# Redesigning a minibinder for a Sphingomonas PAS domain protein

The target is a PAS domain-containing protein from Sphingomonas.

Target sequence: MFSPDSLPLEFSWSLAERDARLASWPQDSGAIGGRWAFDLITGRMMWERGVYDLFGFEPETQLTRRSAVECYAGESRTAMEQLRAHAIANRRGFTLDVEIAPANGAPNRWMRLIAAPLCARGRAVRLEGVKFEVSPLHRPLRPPR

Starting minibinder: MTEEEIRLARSLFLFALKDKIPEEEASRAFREILENSKSLEELFRKSERYLSKRFGIKFFNDR

Predicted structure:
Amino acid sequence: MFSPDSLPLEFSWSLAERDARLASWPQDSGAIGGRWAFDLITGRMMWERGVYDLFGFEPETQLTRRSAVECYAGESRTAMEQLRAHAIANRRGFTLDVEIAPANGAPNRWMRLIAAPLCARGRAVRLEGVKFEVSPLHRPLRPPR
Amino acid sequence: MTEEEIRLARSLFLFALKDKIPEEEASRAFREILENSKSLEELFRKSERYLSKRFGIKFFNDR
Repeated sequence: MFSPDSLPLEFSWSLAERDARLASWPQDSGAIGGRWAFDLITGRMMWERGVYDLFGFEPETQLTRRSAVECYAGESRTAMEQLRAHAIANRRGFTLDVEIAPANGAPNRWMRLIAAPLCARGRAVRLEGVKFEVSPLHRPLRPPR
Repeated sequence: MTEEEIRLARSLFLFALKDKIPEEEASRAFREILENSKSLEELFRKSERYLSKRFGIKFFNDR
């Protein structure tokens, strides 16, 4: 269980680290994943094919943010929403390992979510980043006890 | 379309194509789409068509 008071500081980072954090996706390892974005002004989401594959959605499926969030397991969903709100309000990036239940019924997976706001006129206007599968043997990025 | 709206649309388009094609090619493609768009909605629709056709990239609306 994540402590609400410590979660944003432990898993969030300065936007000066954006390039290094986004480069941490091991594209050549064969890990399923891709780029994503969520436009905070219009509500549009953008997903690369690897993200559909990760969540088990067909590319033809019409999705909403709610549809995607419903794939997150309960504790992962709560932590993600807290970090997302903090990132938007404070213009910080975040990294979180989350458990998802793919929509196609495949076994649950662990996904690394890397997110950073794009800002205009001092406000976050878009979240963007990468989502990729991490090994089941990988230790999740969670606060120690 | 405001300059800020176009700038944000360009940055999303280039983000979607990073490491898929050379940035100069992506910038040229966006400029051509922009020149043939009369509204922000048309700009996004044509951008998505390009991205989907070449790379299977999709946009969704939050509802």

Every structure and binding outcome here comes from calculation, not from experiment.

## 1. D19E and F60L

With D19E and F60L, predicted binding is weaker than for the starting design, which remains the current lead. The binder's loop residue D19 forms a salt bridge with target R35 that the longer glutamate fails to keep. On the binder's strand, L60 retains the phenylalanine's contacts with target M45, W47, Y52 and L63, but offers less surface. Either change could be responsible.

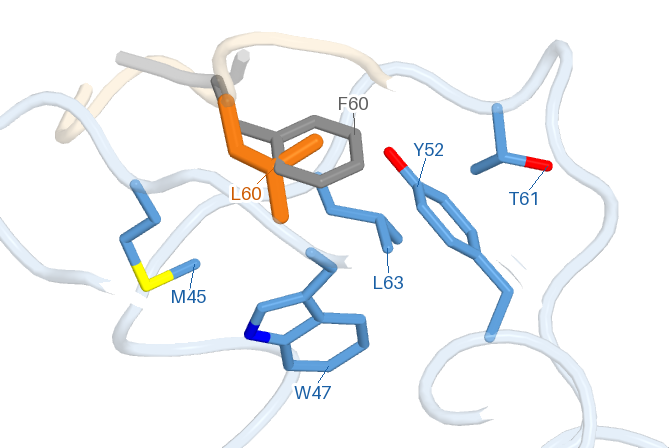
F60L beside target M45, W47, Y52 and L63, with the old side chain gray, the new one orange and target residues blue. In every panel, a dashed line is a polar contact in that particular model; some don't hold up in repeat predictions, and the text doesn't count them.

## 2. F15L and D19W

Together, F15L and D19W are predicted to be highly damaging. F15, on the binder's first helix, rests against target R35, M46 and E128. This mutant removes both that ring and the charge that pairs with R35, and it cannot be placed reliably on the target.

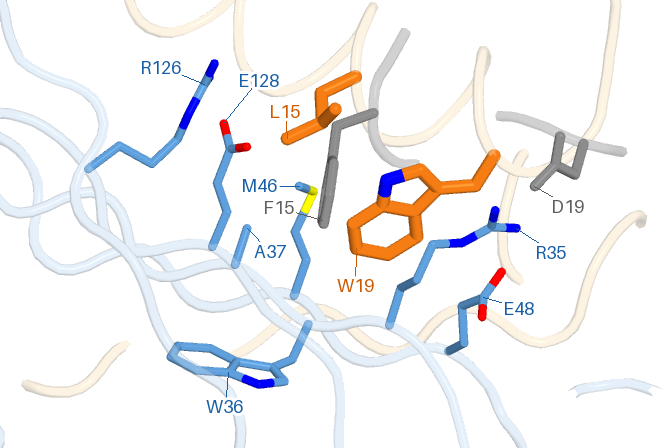
F15L and D19W near target R35, M46, E48 and E128.

## 3. K20G

The calculation strongly disfavors K20G. The binder's loop lysine sits near the like-charged target R35 but forms a salt bridge with target E48. With glycine, no dependable complex emerges, perhaps because the charge pair is gone and the loop is more flexible.

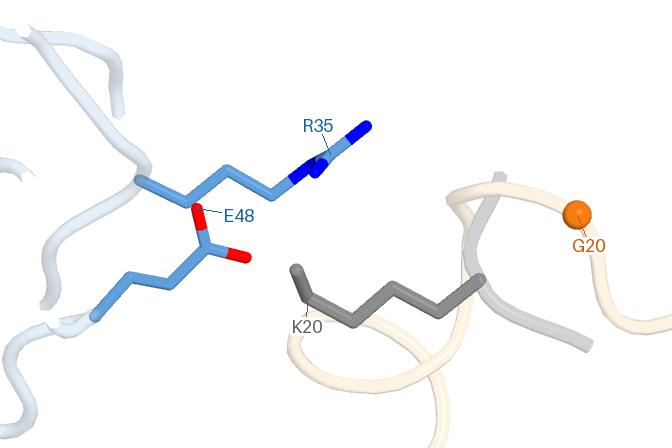
K20G laid onto the earlier design's pose, with target R35 and E48.

## 4. L12W

L12W is predicted to destabilize the complex. Leucine, on the first helix, touches target R126, while tryptophan also reaches target A37, D39, R44, M45 and M46. Elsewhere, binder E48 gains a salt bridge with target R44, and binder I57 loses contact with target E48. The bulky ring may disturb the fit of the strand.

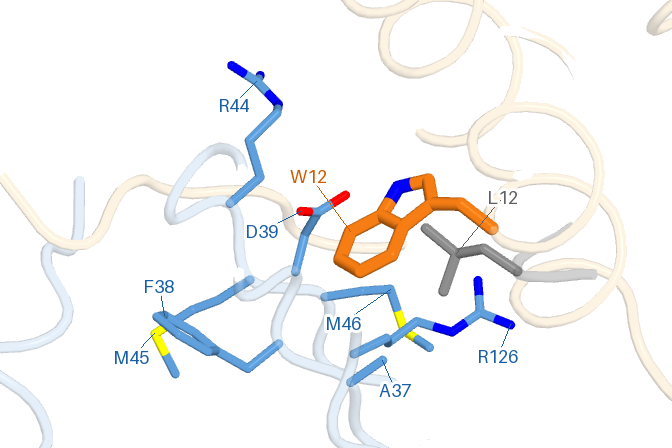
L12W among target A37, D39, R44, M46 and R126.

## 5. G56W

Predicted binding is much weaker with G56W. The glycine lies in the loop just before the binder's strand, grazing target W47, R49 and Y52. The mutant's placement is uncertain; tryptophan may be too large for this turn.

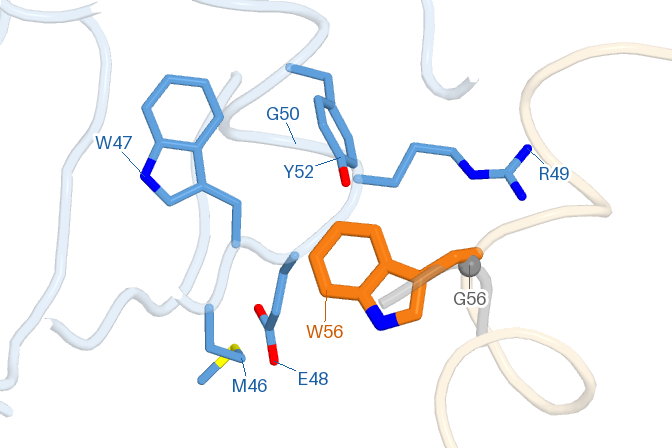
G56W overlaid on the earlier design's pose, near target W47, R49 and Y52.

## 6. R63Y

R63Y is predicted to be deleterious. The binder's terminal arginine has no lasting partner, and tyrosine only brushes target T64. Binder L12 also loses contact with target R126, and binder K18 loses its backbone hydrogen bond to target R35. The local contacts do not explain these losses.

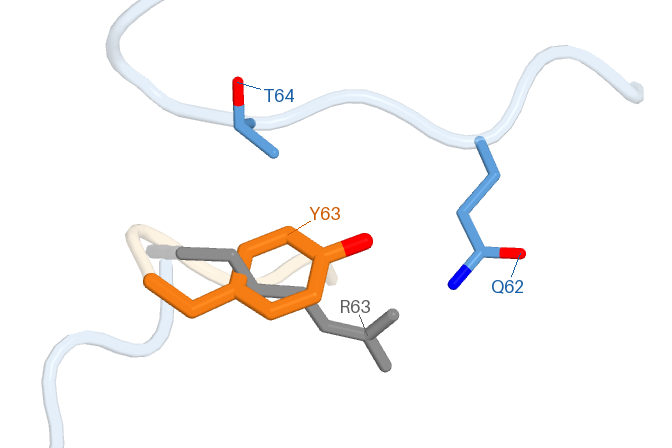
R63Y with target Q62 and T64.

## 7. F15I

F15I is predicted to destabilize the complex severely. A shorter, branched side chain replaces the ring lying against target R35, M46 and E128, leaving no well-defined binding arrangement. This single change suggests that the patch suits a flat aromatic face, which can interact with both arginine and methionine.

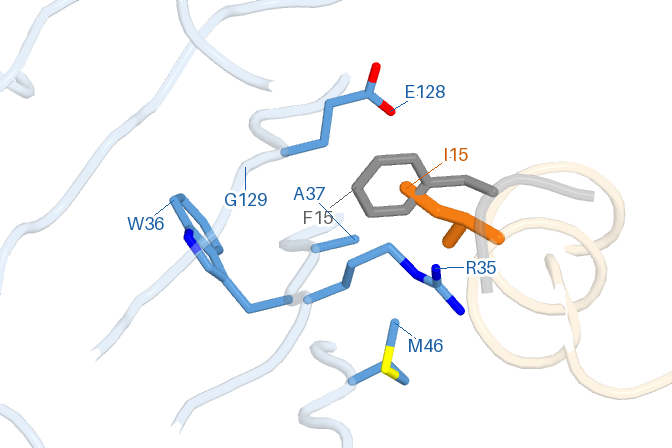
F15I beside target R35, M46, E128 and G129.

## 8. F59S

The F59S mutant is disfavored by the calculation. On the binder's strand, phenylalanine covers target M46, whereas serine only skims M45 and M46. New contacts from binder F60 to target T64 and binder D62 to target R65 apparently cannot make up for the lost hydrophobic cover.

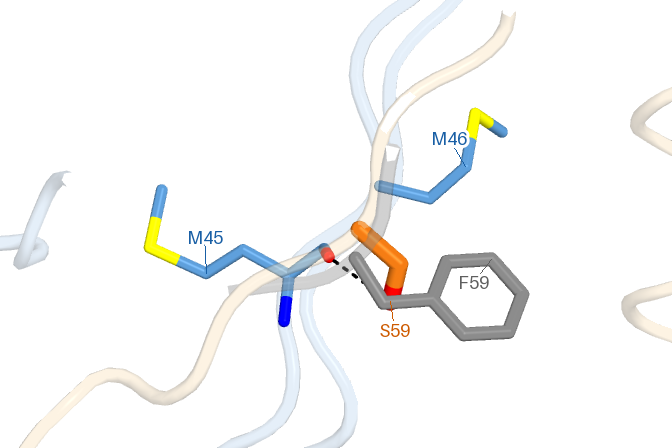
F59S opposite target M45 and M46.

## 9. L8F and D19P

Combining L8F with D19P gives weaker predicted binding. On the first helix, F8 keeps leucine's contact with target V125 and adds target I41. Binder P19 leans on target R35 but cannot form a salt bridge, and binder K18 loses its backbone hydrogen bond to that arginine. The polar losses may outweigh the added packing, though neither change is tested alone.

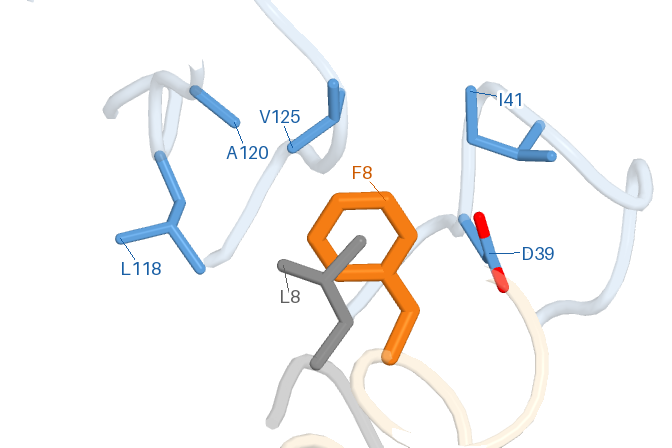
L8F near target I41, L118, A120 and V125.

## 10. F15E

F15E is predicted to be strongly deleterious. Glutamate could in principle pair with target R35, but the model finds no convincing complex. As with isoleucine, losing the ring is a likely cause, and a negative charge is also a poor match for target M46 and E128.

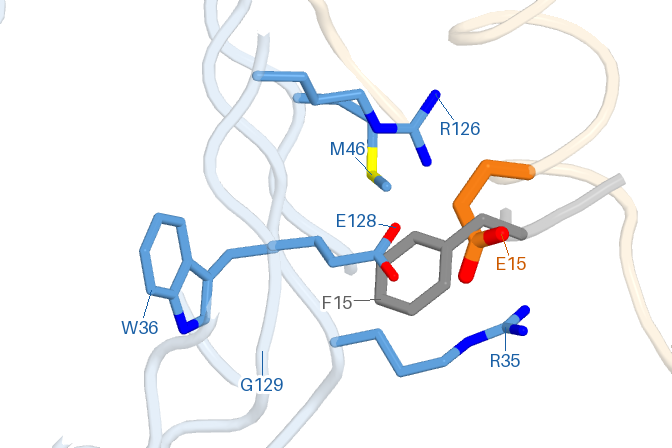
F15E with target R35, M46, R126 and E128.

## 11. G56I

The calculation disfavors G56I. Where glycine makes only glancing contact, isoleucine nestles against target R49 and P59 and forms a backbone hydrogen bond with R49. However, binder E41 loses its salt bridge with target R44. A bulky residue may strain this loop enough to offset the new contacts.

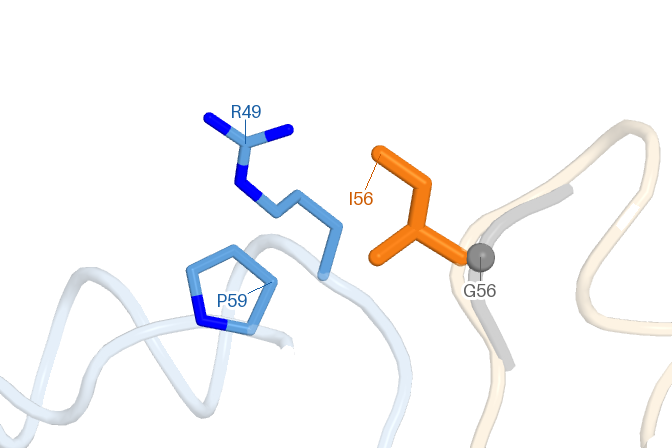
G56I alongside target R49 and P59.

## 12. E41L

E41L is predicted to be damaging. The glutamate, on the binder's third helix, forms a salt bridge with target R44, which leucine hardly reaches. Binder N61 gains a hydrogen bond to that arginine and binder F60 meets target T64, but these seem not to replace the charge pair.

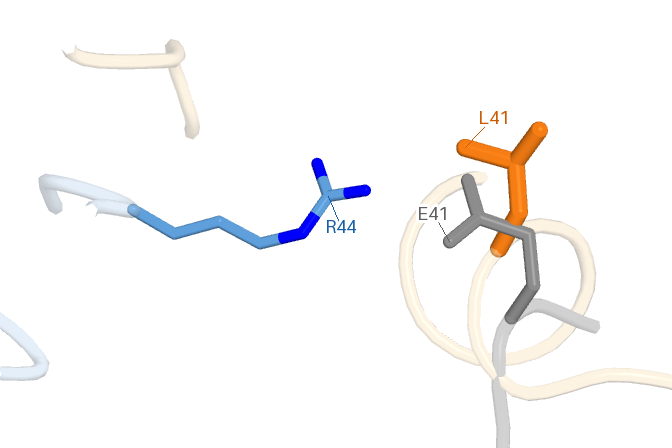
E41L next to target R44.

## 13. F59L

With F59L, predicted binding is much stronger, and this mutant becomes the current lead. Unlike serine, leucine preserves hydrophobic contact with target M46. Binder K58 now touches target L63 and hydrogen-bonds to the backbone of target T61, while binder F60 reaches target T64. Binder L12 and K18 lose their links to target R126 and R35, respectively. The smaller side chain may let the strand settle more closely in this background.

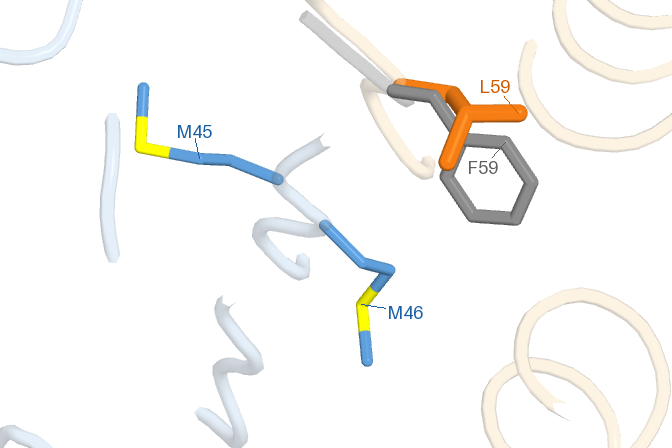
F59L across from target M45 and M46.

## 14. A16S and L17G

Adding A16S and L17G to the current lead is strongly disfavored by the calculation. Binder A16, near the end of the first helix, touches target M46 and makes a backbone hydrogen bond to target R35; binder L17 has no persistent target contact. The mutant has no reliable bound position. Serine may be too polar here, or glycine may loosen the helix.

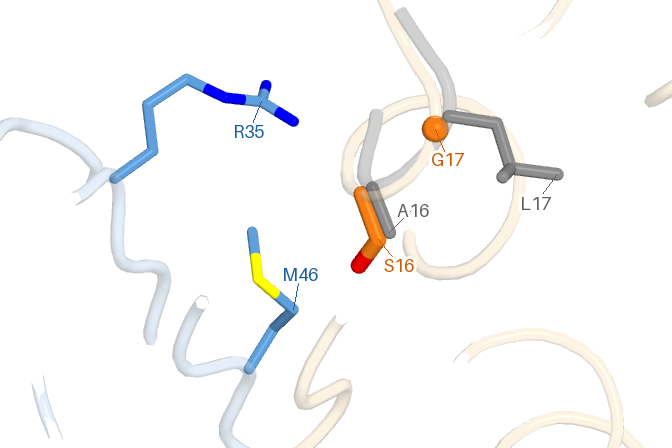
A16S and L17G laid onto the earlier design's pose, with target R35 and M46.

## 15. K58Y

K58Y is predicted to be beneficial and joins F59L in the current lead. Both residues make the strand's backbone hydrogen bond with target W47 and touch target Y52. Tyrosine gives up lysine's contact with target L63 and its hydrogen bonds to the backbone of target P59 and T61, lying instead against target R49 and P59. A ring plausibly suits these arginine and proline surfaces. Binder L40 also gains contact with target R44, and binder D62 hydrogen-bonds to the backbone of target R65.

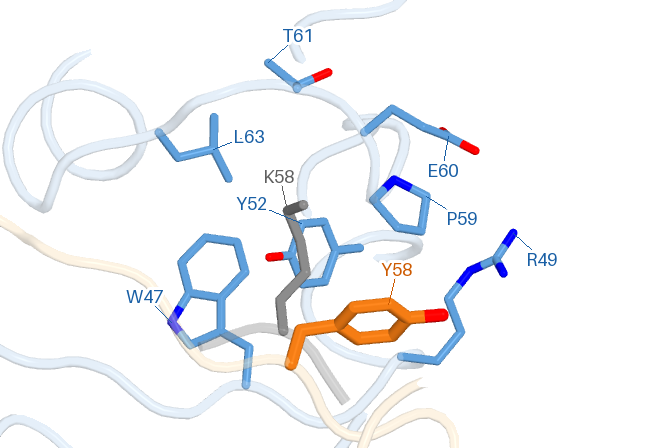
K58Y among target W47, R49, Y52, P59 and L63.

## 16. D19G and L59F

Pairing D19G with the reversal L59F makes predicted binding much weaker, so neither is kept. Binder position 19 has no stable target contact before or after, and position 59 stays against target M46. Elsewhere, binder S11 and F15 lose contacts with target R126, and binder D62 with target F38, although binder L8 and F60 gain target V125 and Y52. Loop flexibility or the restored ring could be at fault; the contacts do not settle it.

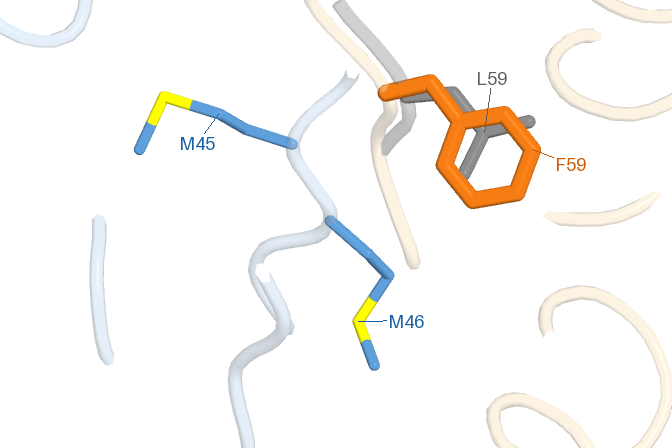
L59F with target M45 and M46.

## 17. F60Q

F60Q is predicted to destabilize the complex. Glutamine keeps the backbone pairing with target M45 and the contact with target L63, and adds hydrogen bonds to target Y52 and the T61 backbone. It loses the ring's packing against target M45 and W47, which appears to matter more in this hydrophobic site.

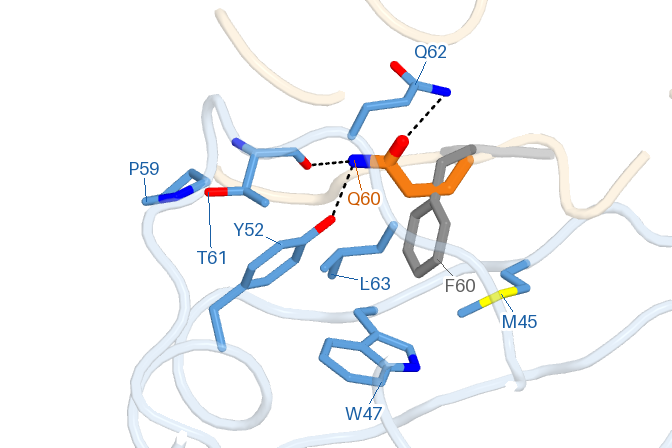
F60Q amid target M45, W47, Y52, T61 and L63.

## 18. G56N

G56N is predicted to be neutral, and the current lead keeps its glycine. In this background, both residues form the same backbone hydrogen bond with target R49. Asparagine can adopt turn conformations typical of glycine, which may explain why it fares differently from isoleucine and tryptophan.

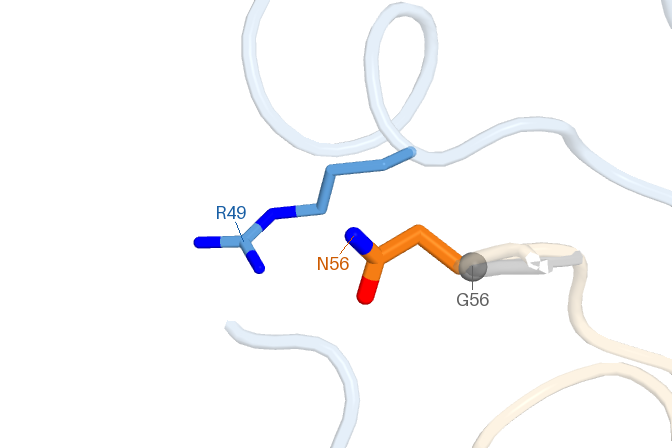
G56N beside target R49.

## 19. F44R and L59F

F44R with L59F is predicted to be advantageous, and both enter the current lead. On the third helix, binder F44 rests against target R44, while the new arginine only grazes target D39 and T42. The restored binder F59 touches target R44 as well as M46, possibly using space the other ring vacates. Binder E4 gains a salt bridge with target R121, and binder L8 shifts from target I41 to V125 and R126. Neither change can be credited alone.

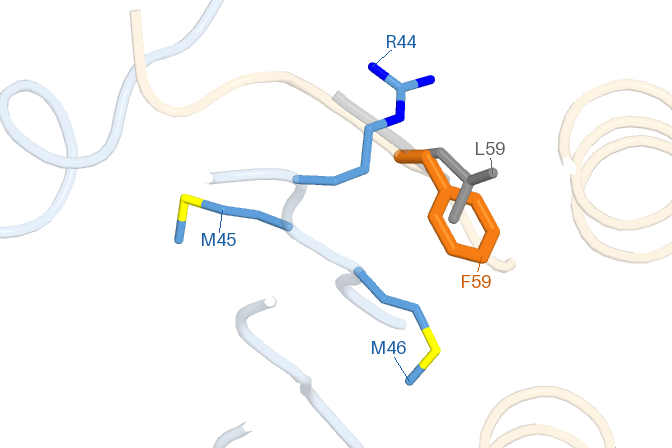
L59F near target R44, M45 and M46.

## What this target wants from a binder

The best design overall is the last mutant: MTEEEIRLARSLFLFALKDKIPEEEASRAFREILENSKSLEELRRKSERYLSKRFGIYFFNDR

It carries F44R and K58Y, with position 59 back to phenylalanine. Its predicted binding is much stronger than that of the starting design, and its interface is modelled with confidence.

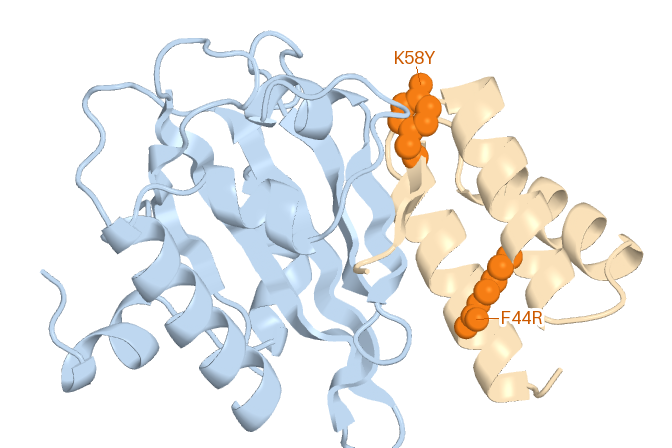
The final complex, with the target pale blue, the binder pale orange and the F44R and K58Y side chains as orange spheres.

The predictions favor a binder strand and flanking loops whose backbone pairs with target G43, M45, W47 and R49. Along that strand, they favor tyrosine at 58 against target R49, Y52 and P59, and phenylalanine at 60 against target M45, W47, Y52 and L63. Binder position 59 needs a hydrophobic side chain over target M46, with the choice between leucine and phenylalanine apparently depending on the surrounding sequence.

On the binder's first helix, the calculation favors aromatic F15, since every mutant replacing it fares far worse. It also favors complementary charges: binder K20 for target E48, and an acidic residue on the third helix for target R44. Binder D19, opposite target R35, looks worth keeping, although it is never changed alone.

The changes to avoid, by these predictions, are bulky residues at binder positions 12 and 56, polar replacements at 59 and 60, and probably glycine in the stretch from 17 to 20.